A phenylalanine standing out from a helix is the landmark of this site on Acyl- dehydrogenase family member 11, from Anthozoa. A hydrophobic patch runs alongside it, with a more polar stretch of strands and loops nearby. The binder is a nanobody.

Target sequence: MDTSEVRAEHKFDRIALDKYLARHLRGYPSNSNENLVVRQYRHGQSNPTFYMRKGSQEFVMRKKPPGKLLRHAHQVEREFDFTEALHKVGFPVATPLHLCQDVSVVGTEFYIMEHVQV

Starting nanobody: QVQLVETGGGLVQAGGSLRLSCAASGSTFSIDLMGWFRQAPGKEREFVATIPRKTDKTYYADSVKGRFTISRDNGKNMVYLQMHSLKPEDTAIYYCAAMVEISPRYGIYSMYWGQGTQVTVSS

In silico complex, binder last:
Amino acid sequence: MDTSEVRAEHKFDRIALDKYLARHLRGYPSNSNENLVVRQYRHGQSNPTFYMRKGSQEFVMRKKPPGKLLRHAHQVEREFDFTEALHKVGFPVATPLHLCQDVSVVGTEFYIMEHVQV
Amino acid sequence: QVQLVETGGGLVQAGGSLRLSCAASGSTFSIDLMGWFRQAPGKEREFVATIPRKTDKTYYADSVKGRFTISRDNGKNMVYLQMHSLKPEDTAIYYCAAMVEISPRYGIYSMYWGQGTQVTVSS
């Protein structure tokens, strides 16, 4: 209900992302027999937001949308920094885990946070 | 969508005071907290202060504790930053930010930013 298939305009290279996360995200399974599952949250219209699972590990990714955008719009690194600052002072946000500014991985900048369910 | 407009920046001498205001408009009922970041020339943006909509707990960066006070007026969707004992190192563009809860079940938020207001503290 809260998620759907990844929208056509937001598709990205899942193989590249899987290889990247195996190298950079602690606890991420490097087992090639498990597929990276990706679904898209129905909310988060400004920055696409994805539920992800590999084996028993669950994550959330928010990424900058594709295409040309207004300057300073959709800056995921600022969102990651804000979330990290909130986490450090004890505000209850999902734990920010990793920021990637290498656009060659999924086409745009993104960050990874812990998956939580309340 | 949420729009944020900052006011109150300006030039002030060291030791002086300024009060910044941020007005939120648009879909403001879903704002969960508002706050301030700042960015000095040649430096990375840094967190300054934040206040949730529904609690009286405030959060500050160590560099401004005791000198800055954040407050809110939920009826007007306003947040304020009262700055005292200003130092030259407080010189920056100050950005208002708002966090809107997208999915309460998963703790997923969207961030909105104002255009910023310049604060210049002369020695």

Nothing here is measured: the structures are predicted, and each gain or loss in binding is a model's judgement of the interface. Numbering is sequential along each chain and follows no antibody scheme.

At the start, the nanobody's F37, A97, M111 and W113 gather around that phenylalanine, target F82. Its L33, T50, P52, Y59 and M99 cover the patch formed by target L86, V89 and F91. CDR3 reaches further, laying Y106 and I108 against target Y41 and pairing R105 with target D2.

## Mutant 1: positions 106, 107 and 111

Y106→D, G107→V and M111→K together give a large predicted loss. In the parent sequence, Y106 hydrogen bonds to target D2 and lies against Y41, H115 and Q117, G107 grazes the surface, and M111 rests on target E79 and F82. The mutant cannot be placed reliably, so there are no new contacts to read. An aspartate near target D2 or a charge against F82 could be unwelcome, as could a stiffer loop without its glycine.

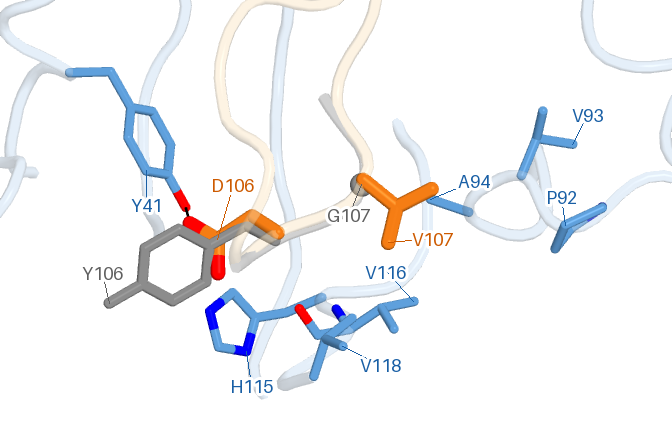
Y106→D and G107→V, with old side chains in gray, new ones in orange, and target residues including Y41, A94, H115 and V116 in blue. Dashes in these pictures mark polar contacts in a single prediction; only those that persist from model to model count as bonds in the text.

## Mutant 2: positions 59, 102 and 108

The edits are Y59→E, I102→N and I108→Q, and the predicted loss is large. Y59 in CDR2 ordinarily covers target V89 and F91, I102 meets target H43 and G44, and I108 sits on target Y41, T49 and V60. No dependable arrangement emerges for the mutant. Making three packing residues more polar at once probably gives up too much buried nonpolar surface.

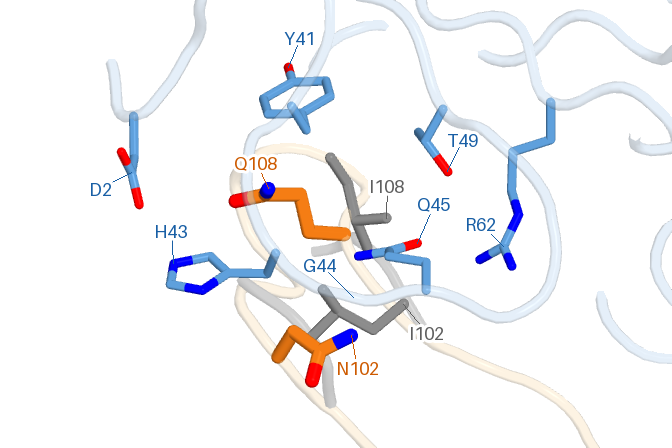
I108→Q and I102→N beside target Y41, H43, G44 and T49.

## Mutant 3: positions 102, 106 and 108

Combining I102→M, Y106→R and I108→K brings a predicted loss. Methionine keeps the side chain beside target H43 nonpolar, but both residues that lean on target Y41 become flexible cations. These may fit the strand surface less well than a ring and a branched hydrocarbon, though the modelled complex is too uncertain to show it.

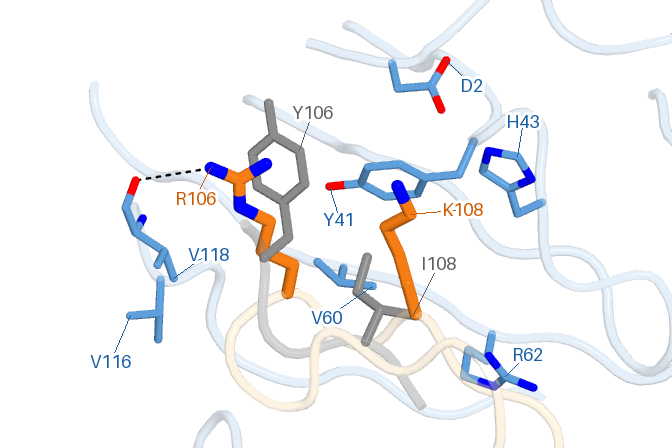
Y106→R and I108→K with target D2, Y41, V60 and R62.

## Mutant 4: position 102

I102→E alone leaves predicted binding about the same. The glutamate exchanges packing on target H43 and G44 for a hydrogen bond to target S46 and a salt bridge with R62. Elsewhere, binder I108 picks up target R62, while binder P52 loses target F91. The polar contacts may only repay the lost packing and the cost of desolvating a charge. The parent sequence keeps isoleucine.

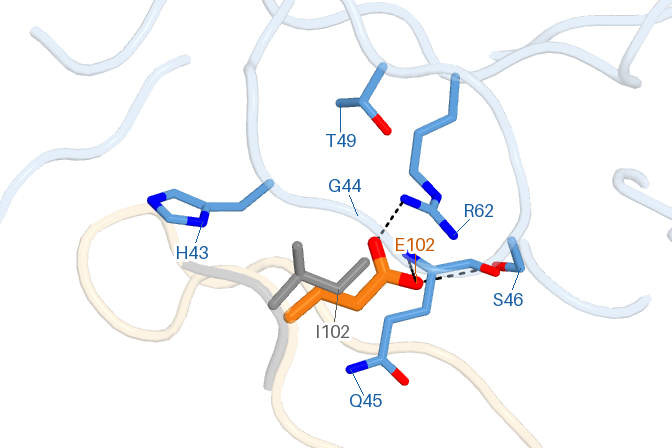
I102→E among target H43, G44, S46 and R62.

## Mutant 5: position 99

With M99→V, the result is a predicted loss. This CDR3 methionine lies against target L86 in the hydrophobic patch. Valine is also nonpolar, but it is shorter and branches next to the backbone, so reach or shape seems to matter here. The mutant has no trustworthy placement against which to check that idea.

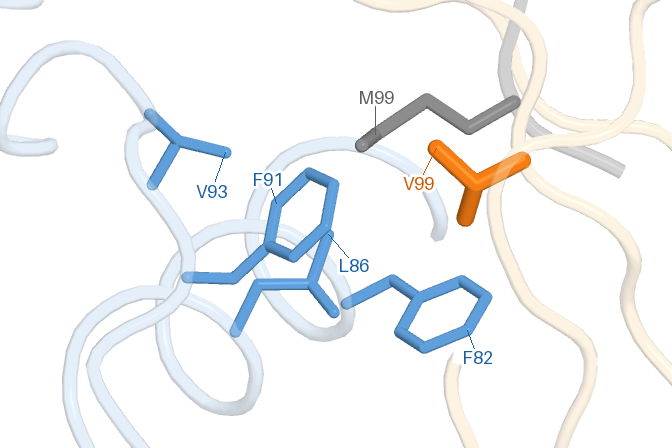
M99→V facing target F82, L86, F91 and V93.

## Mutant 6: positions 102, 109 and 111

I102→V, Y109→N and M111→F produce a large predicted gain, and all three enter the parent sequence. V102 still touches target H43. Where Y109 only skims the surface, N109 makes a backbone-mediated hydrogen bond with target R62. F111 keeps the methionine's partners, target E79 and F82, while binder Y106 slips off target H115. A rigid ring against F82 is an attractive explanation, but so is the new hydrogen bond, and the credit belongs to the set.

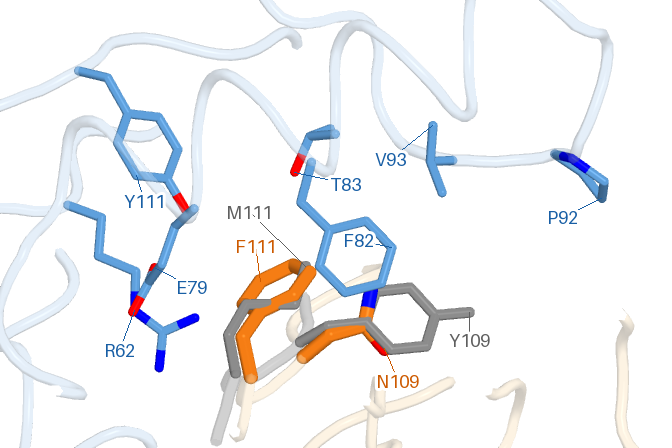
M111→F and Y109→N near target R62, E79, F82 and V93.

## Mutant 7: positions 103, 108 and 111

For S103→R, I108→V and F111→T, the model predicts a large loss. S103 hydrogen bonds to target H43, whereas arginine finds no lasting partner. V108 gives up the isoleucine's packing on target Y41 and T49. T111 still meets target E79 and F82 and adds a backbone hydrogen bond with Q75, but offers far less surface than a ring. The whole nanobody shifts, perhaps because two hydrophobic supports shrink together.

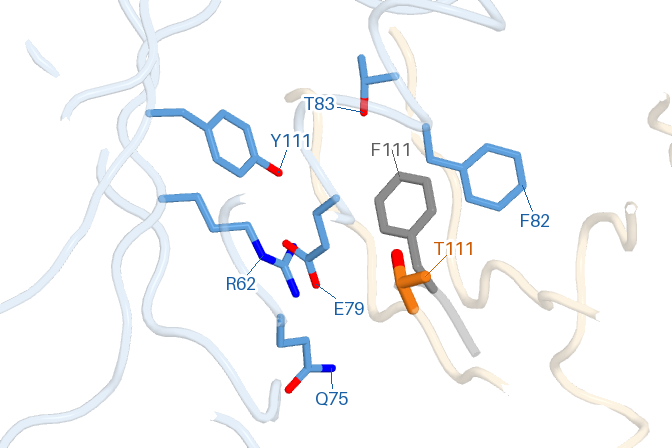
F111→T with target Q75, E79 and F82.

## Mutant 8: positions 59, 102 and 106

Y59→V, V102→H and Y106→D amount to a predicted loss. V59 stays on target V89 and F91, and H102 on target H43. D106 retains target Y41 and hydrogen bonds to H115, but lacks the tyrosine's contacts with target D2 and Q117. Binder T50 and M99 also come away from target L86 and F91, respectively. Thinner packing in both parts of the site may outweigh the added bond.

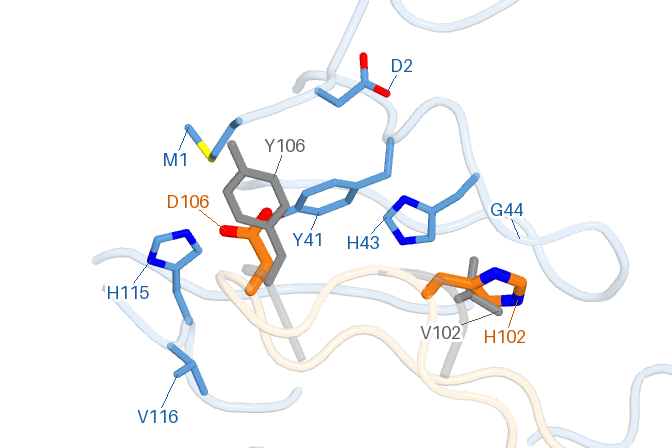
Y106→D and V102→H alongside target D2, Y41, H43 and H115.

## Mutant 9: position 110

The single edit S110→D yields a predicted gain and is carried forward. In the parent sequence, the serine merely brushes target R62. Aspartate forms a salt bridge with that arginine and hydrogen bonds to both the side chain and backbone of target S46. Binder R105 also regains its salt bridge with target D2, and binder V102 meets target Q45. A cation beside hydrogen bond donors is a natural home for a carboxylate, apparently good enough to offset the nearby negative charge of target E79.

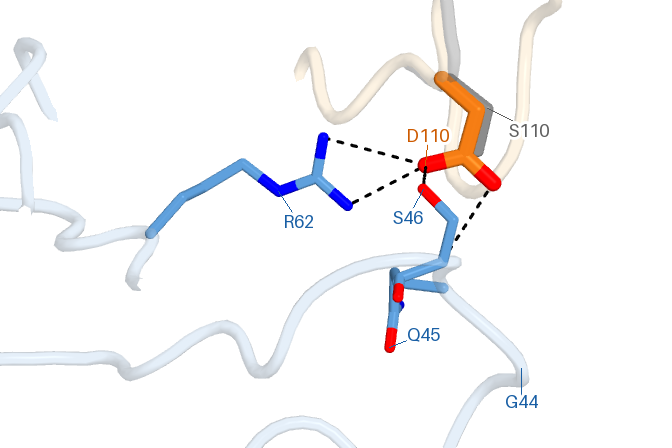
S110→D next to target G44, Q45, S46 and R62.

## Mutant 10: position 103

S103→D makes no appreciable difference to predicted binding and is not kept. Serine and aspartate alike make only glancing contact with target H43, although binder D110 loses its bond to the backbone of target S46. The same substitution that helps at 110 finds no salt bridge here, which suggests that negative charge pays only where it has a partner.

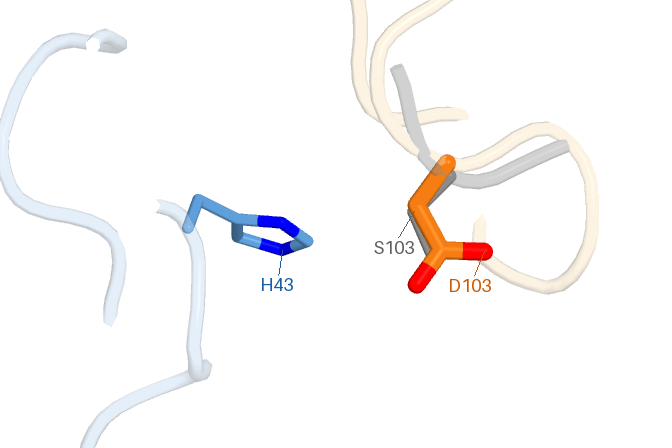
S103→D beside target H43.

## Mutant 11: positions 33, 52 and 103

Together, L33→A, P52→R and S103→D give neither a predicted gain nor a loss. In CDR1, alanine keeps target F91 but gives up the leucine's contacts with F82 and L86. In CDR2, arginine extends the proline's contact with target F91 to P92. Binder T50 gains target F91, binder Y59 gains target G90, and D103 settles against target H43, while D110 again loses its bond to the target backbone. The exchanges appear to cancel, and the parent sequence stands.

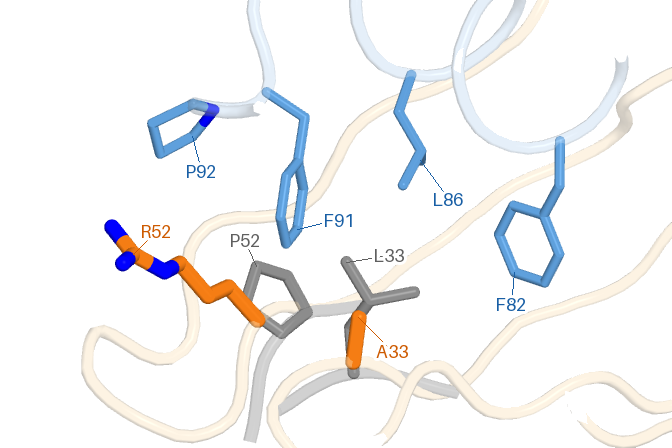
L33→A and P52→R over target F82, L86, F91 and P92.

## Mutant 12: positions 33, 52 and 98

L33→A and P52→R, this time with A98→M, deliver a predicted gain, and this mutant becomes the parent sequence. As before, A33 keeps only target F91, R52 spans target F91 and P92, and binder T50 gains F91. Comparison with the previous mutant points toward A98→M, but S103→D is also absent, so the methionine is not cleanly isolated. Like the alanine it replaces, M98 scarcely reaches target F82. The contacts do not explain this gain well.

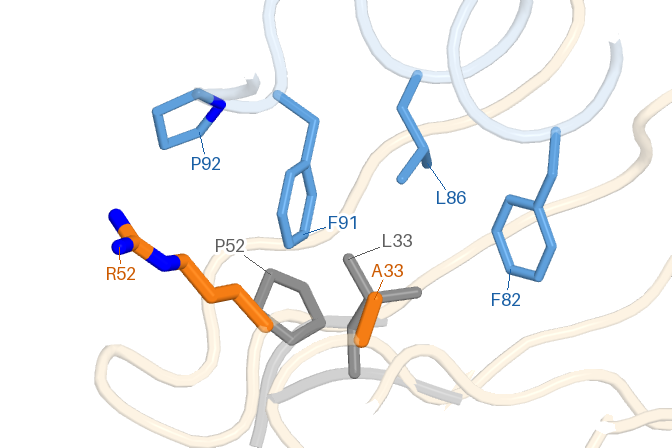
L33→A and P52→R with target F82, L86, F91 and P92.

## Mutant 13: positions 33, 52 and 104

A33→S, R52→G and P104→N lead to a large predicted loss. S33 keeps target F91 and adds L86, but G52 all but abandons the arginine's contacts with target F91 and P92. Binder F37 also leaves target A85. Position 104 hardly meets target V118 either way, so any cost there may come from losing proline's restraint on CDR3. A hydroxyl against the hydrophobic patch is another suspect, and these edits cannot be separated.

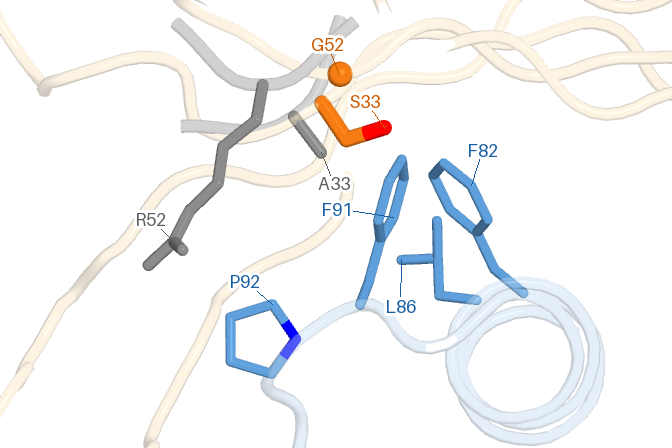
A33→S and R52→G opposite target L86, F91 and P92.

## Mutant 14: position 102

After V102→A, predicted binding is essentially unchanged. Valine rests against target G44, while alanine only grazes target Q45. Taken with the earlier glutamate, this suggests that packing at position 102 contributes little. Valine stays in the parent sequence.

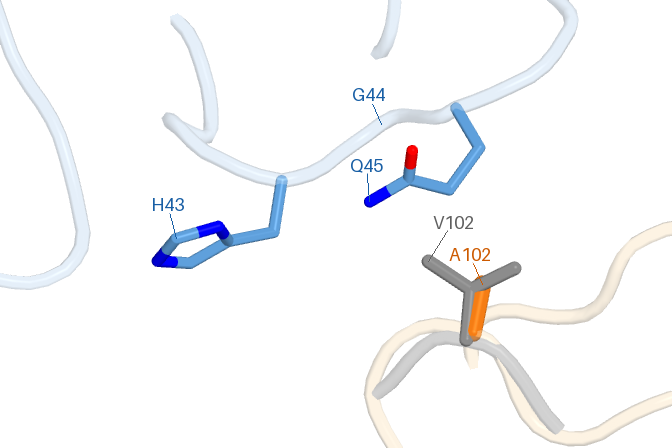
V102→A by target H43, G44 and Q45.

## Mutant 15: positions 50, 52 and 105

T50→F, R52→G and R105→T come out level with the parent sequence in predicted binding and are not adopted. The threonine's contacts with target L86 and F91 give way to a ring on target F82, A85 and L86. G52 again sheds the arginine's packing. T105 loses the salt bridge to target D2 but keeps the main-chain hydrogen bond with target V118. The new ring may compensate for both arginines, or their side chains may simply matter little.

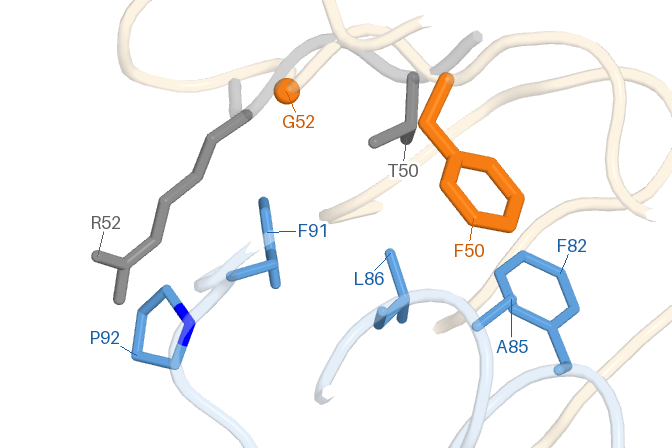
T50→F and R52→G against target F82, A85, L86 and F91.

## Mutant 16: positions 105, 106 and 108

The mutant carrying R105→F, Y106→L and I108→L shows a large predicted loss. F105 lies on target V118 without the arginine's main-chain bond to it or the salt bridge to target D2. L106 keeps target Y41 but loses Q117 and the hydrogen bond to D2. L108 meets target Y41 and T49 just as isoleucine does. The likeliest reading is that nonpolar contact cannot replace this loop's polar attachments.

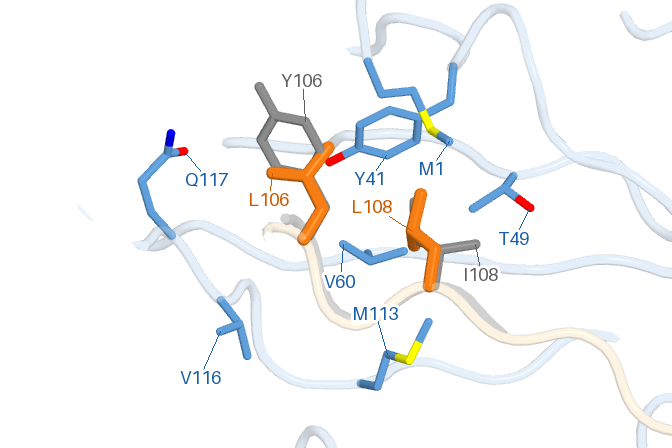
Y106→L and I108→L near target Y41, T49, V60 and Q117.

## Mutant 17: positions 102, 106 and 111

With V102→N, Y106→H and F111→N, the predicted loss is large. Much of the contact pattern survives: N102 adds a hydrogen bond to the backbone of target G44, H106 holds target D2 and Y41 while losing Q117, and N111 remains on target E79 and F82. Binder F47 comes off target V89. Keeping the same neighbours may not be enough, since a small amide is probably a poor substitute for a ring against target F82, though the other edits could share the cost.

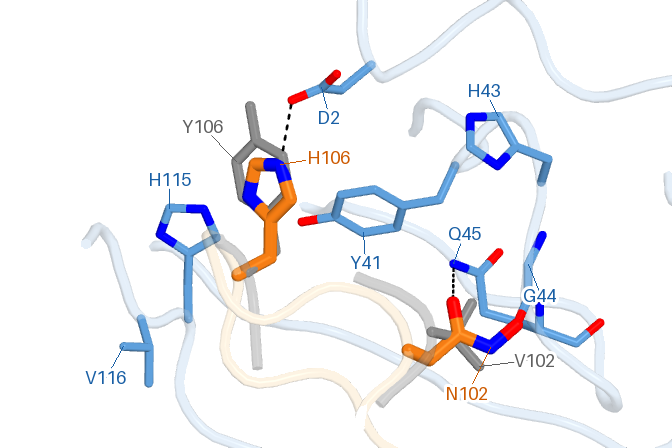
Y106→H and V102→N with target D2, Y41, H43 and G44.

## What the target wants

The best design overall is mutant 12, a large predicted gain over the start with a confidently modelled interface. It carries L33→A, P52→R, A98→M, I102→V, Y109→N, S110→D and M111→F.

Final nanobody: QVQLVETGGGLVQAGGSLRLSCAASGSTFSIDAMGWFRQAPGKEREFVATIRRKTDKTYYADSVKGRFTISRDNGKNMVYLQMHSLKPEDTAIYYCAMMVEVSPRYGINDFYWGQGTQVTVSS

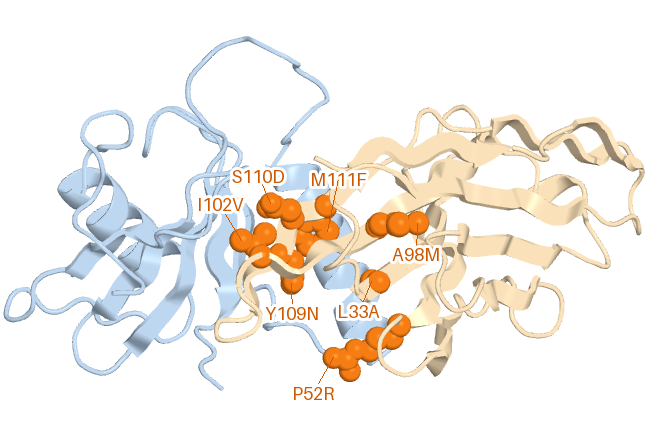
The whole final complex, with the target in pale blue, the binder in pale orange and the side chains that differ from the start as orange spheres.

The predictions favor a nonpolar, largely aromatic enclosure for target F82, built from binder F37, A97, F111 and W113. Over target L86, V89 and F91 they favor broad packing from binder F47, T50 and Y59, with a long hydrophobic side chain at 99. A33, R52 and M98 help as a group.

On the polar side, the clearest preference is for aspartate at binder 110, facing target S46 and R62. The best design also retains tyrosine at 106 and isoleucine at 108 on target Y41, along with the main-chain bond from 105 to target V118. Every mutant that replaces Y106 or I108 is a predicted loss, although each has other edits too.

Binder positions 102 and 103 tolerate the single edits tried. The predictions argue against shortening M99 to valine and, less directly, against small polar or charged side chains at 111, charges at 106 or 108, and removing the loop's polar contacts with target D2 and V118 all at once.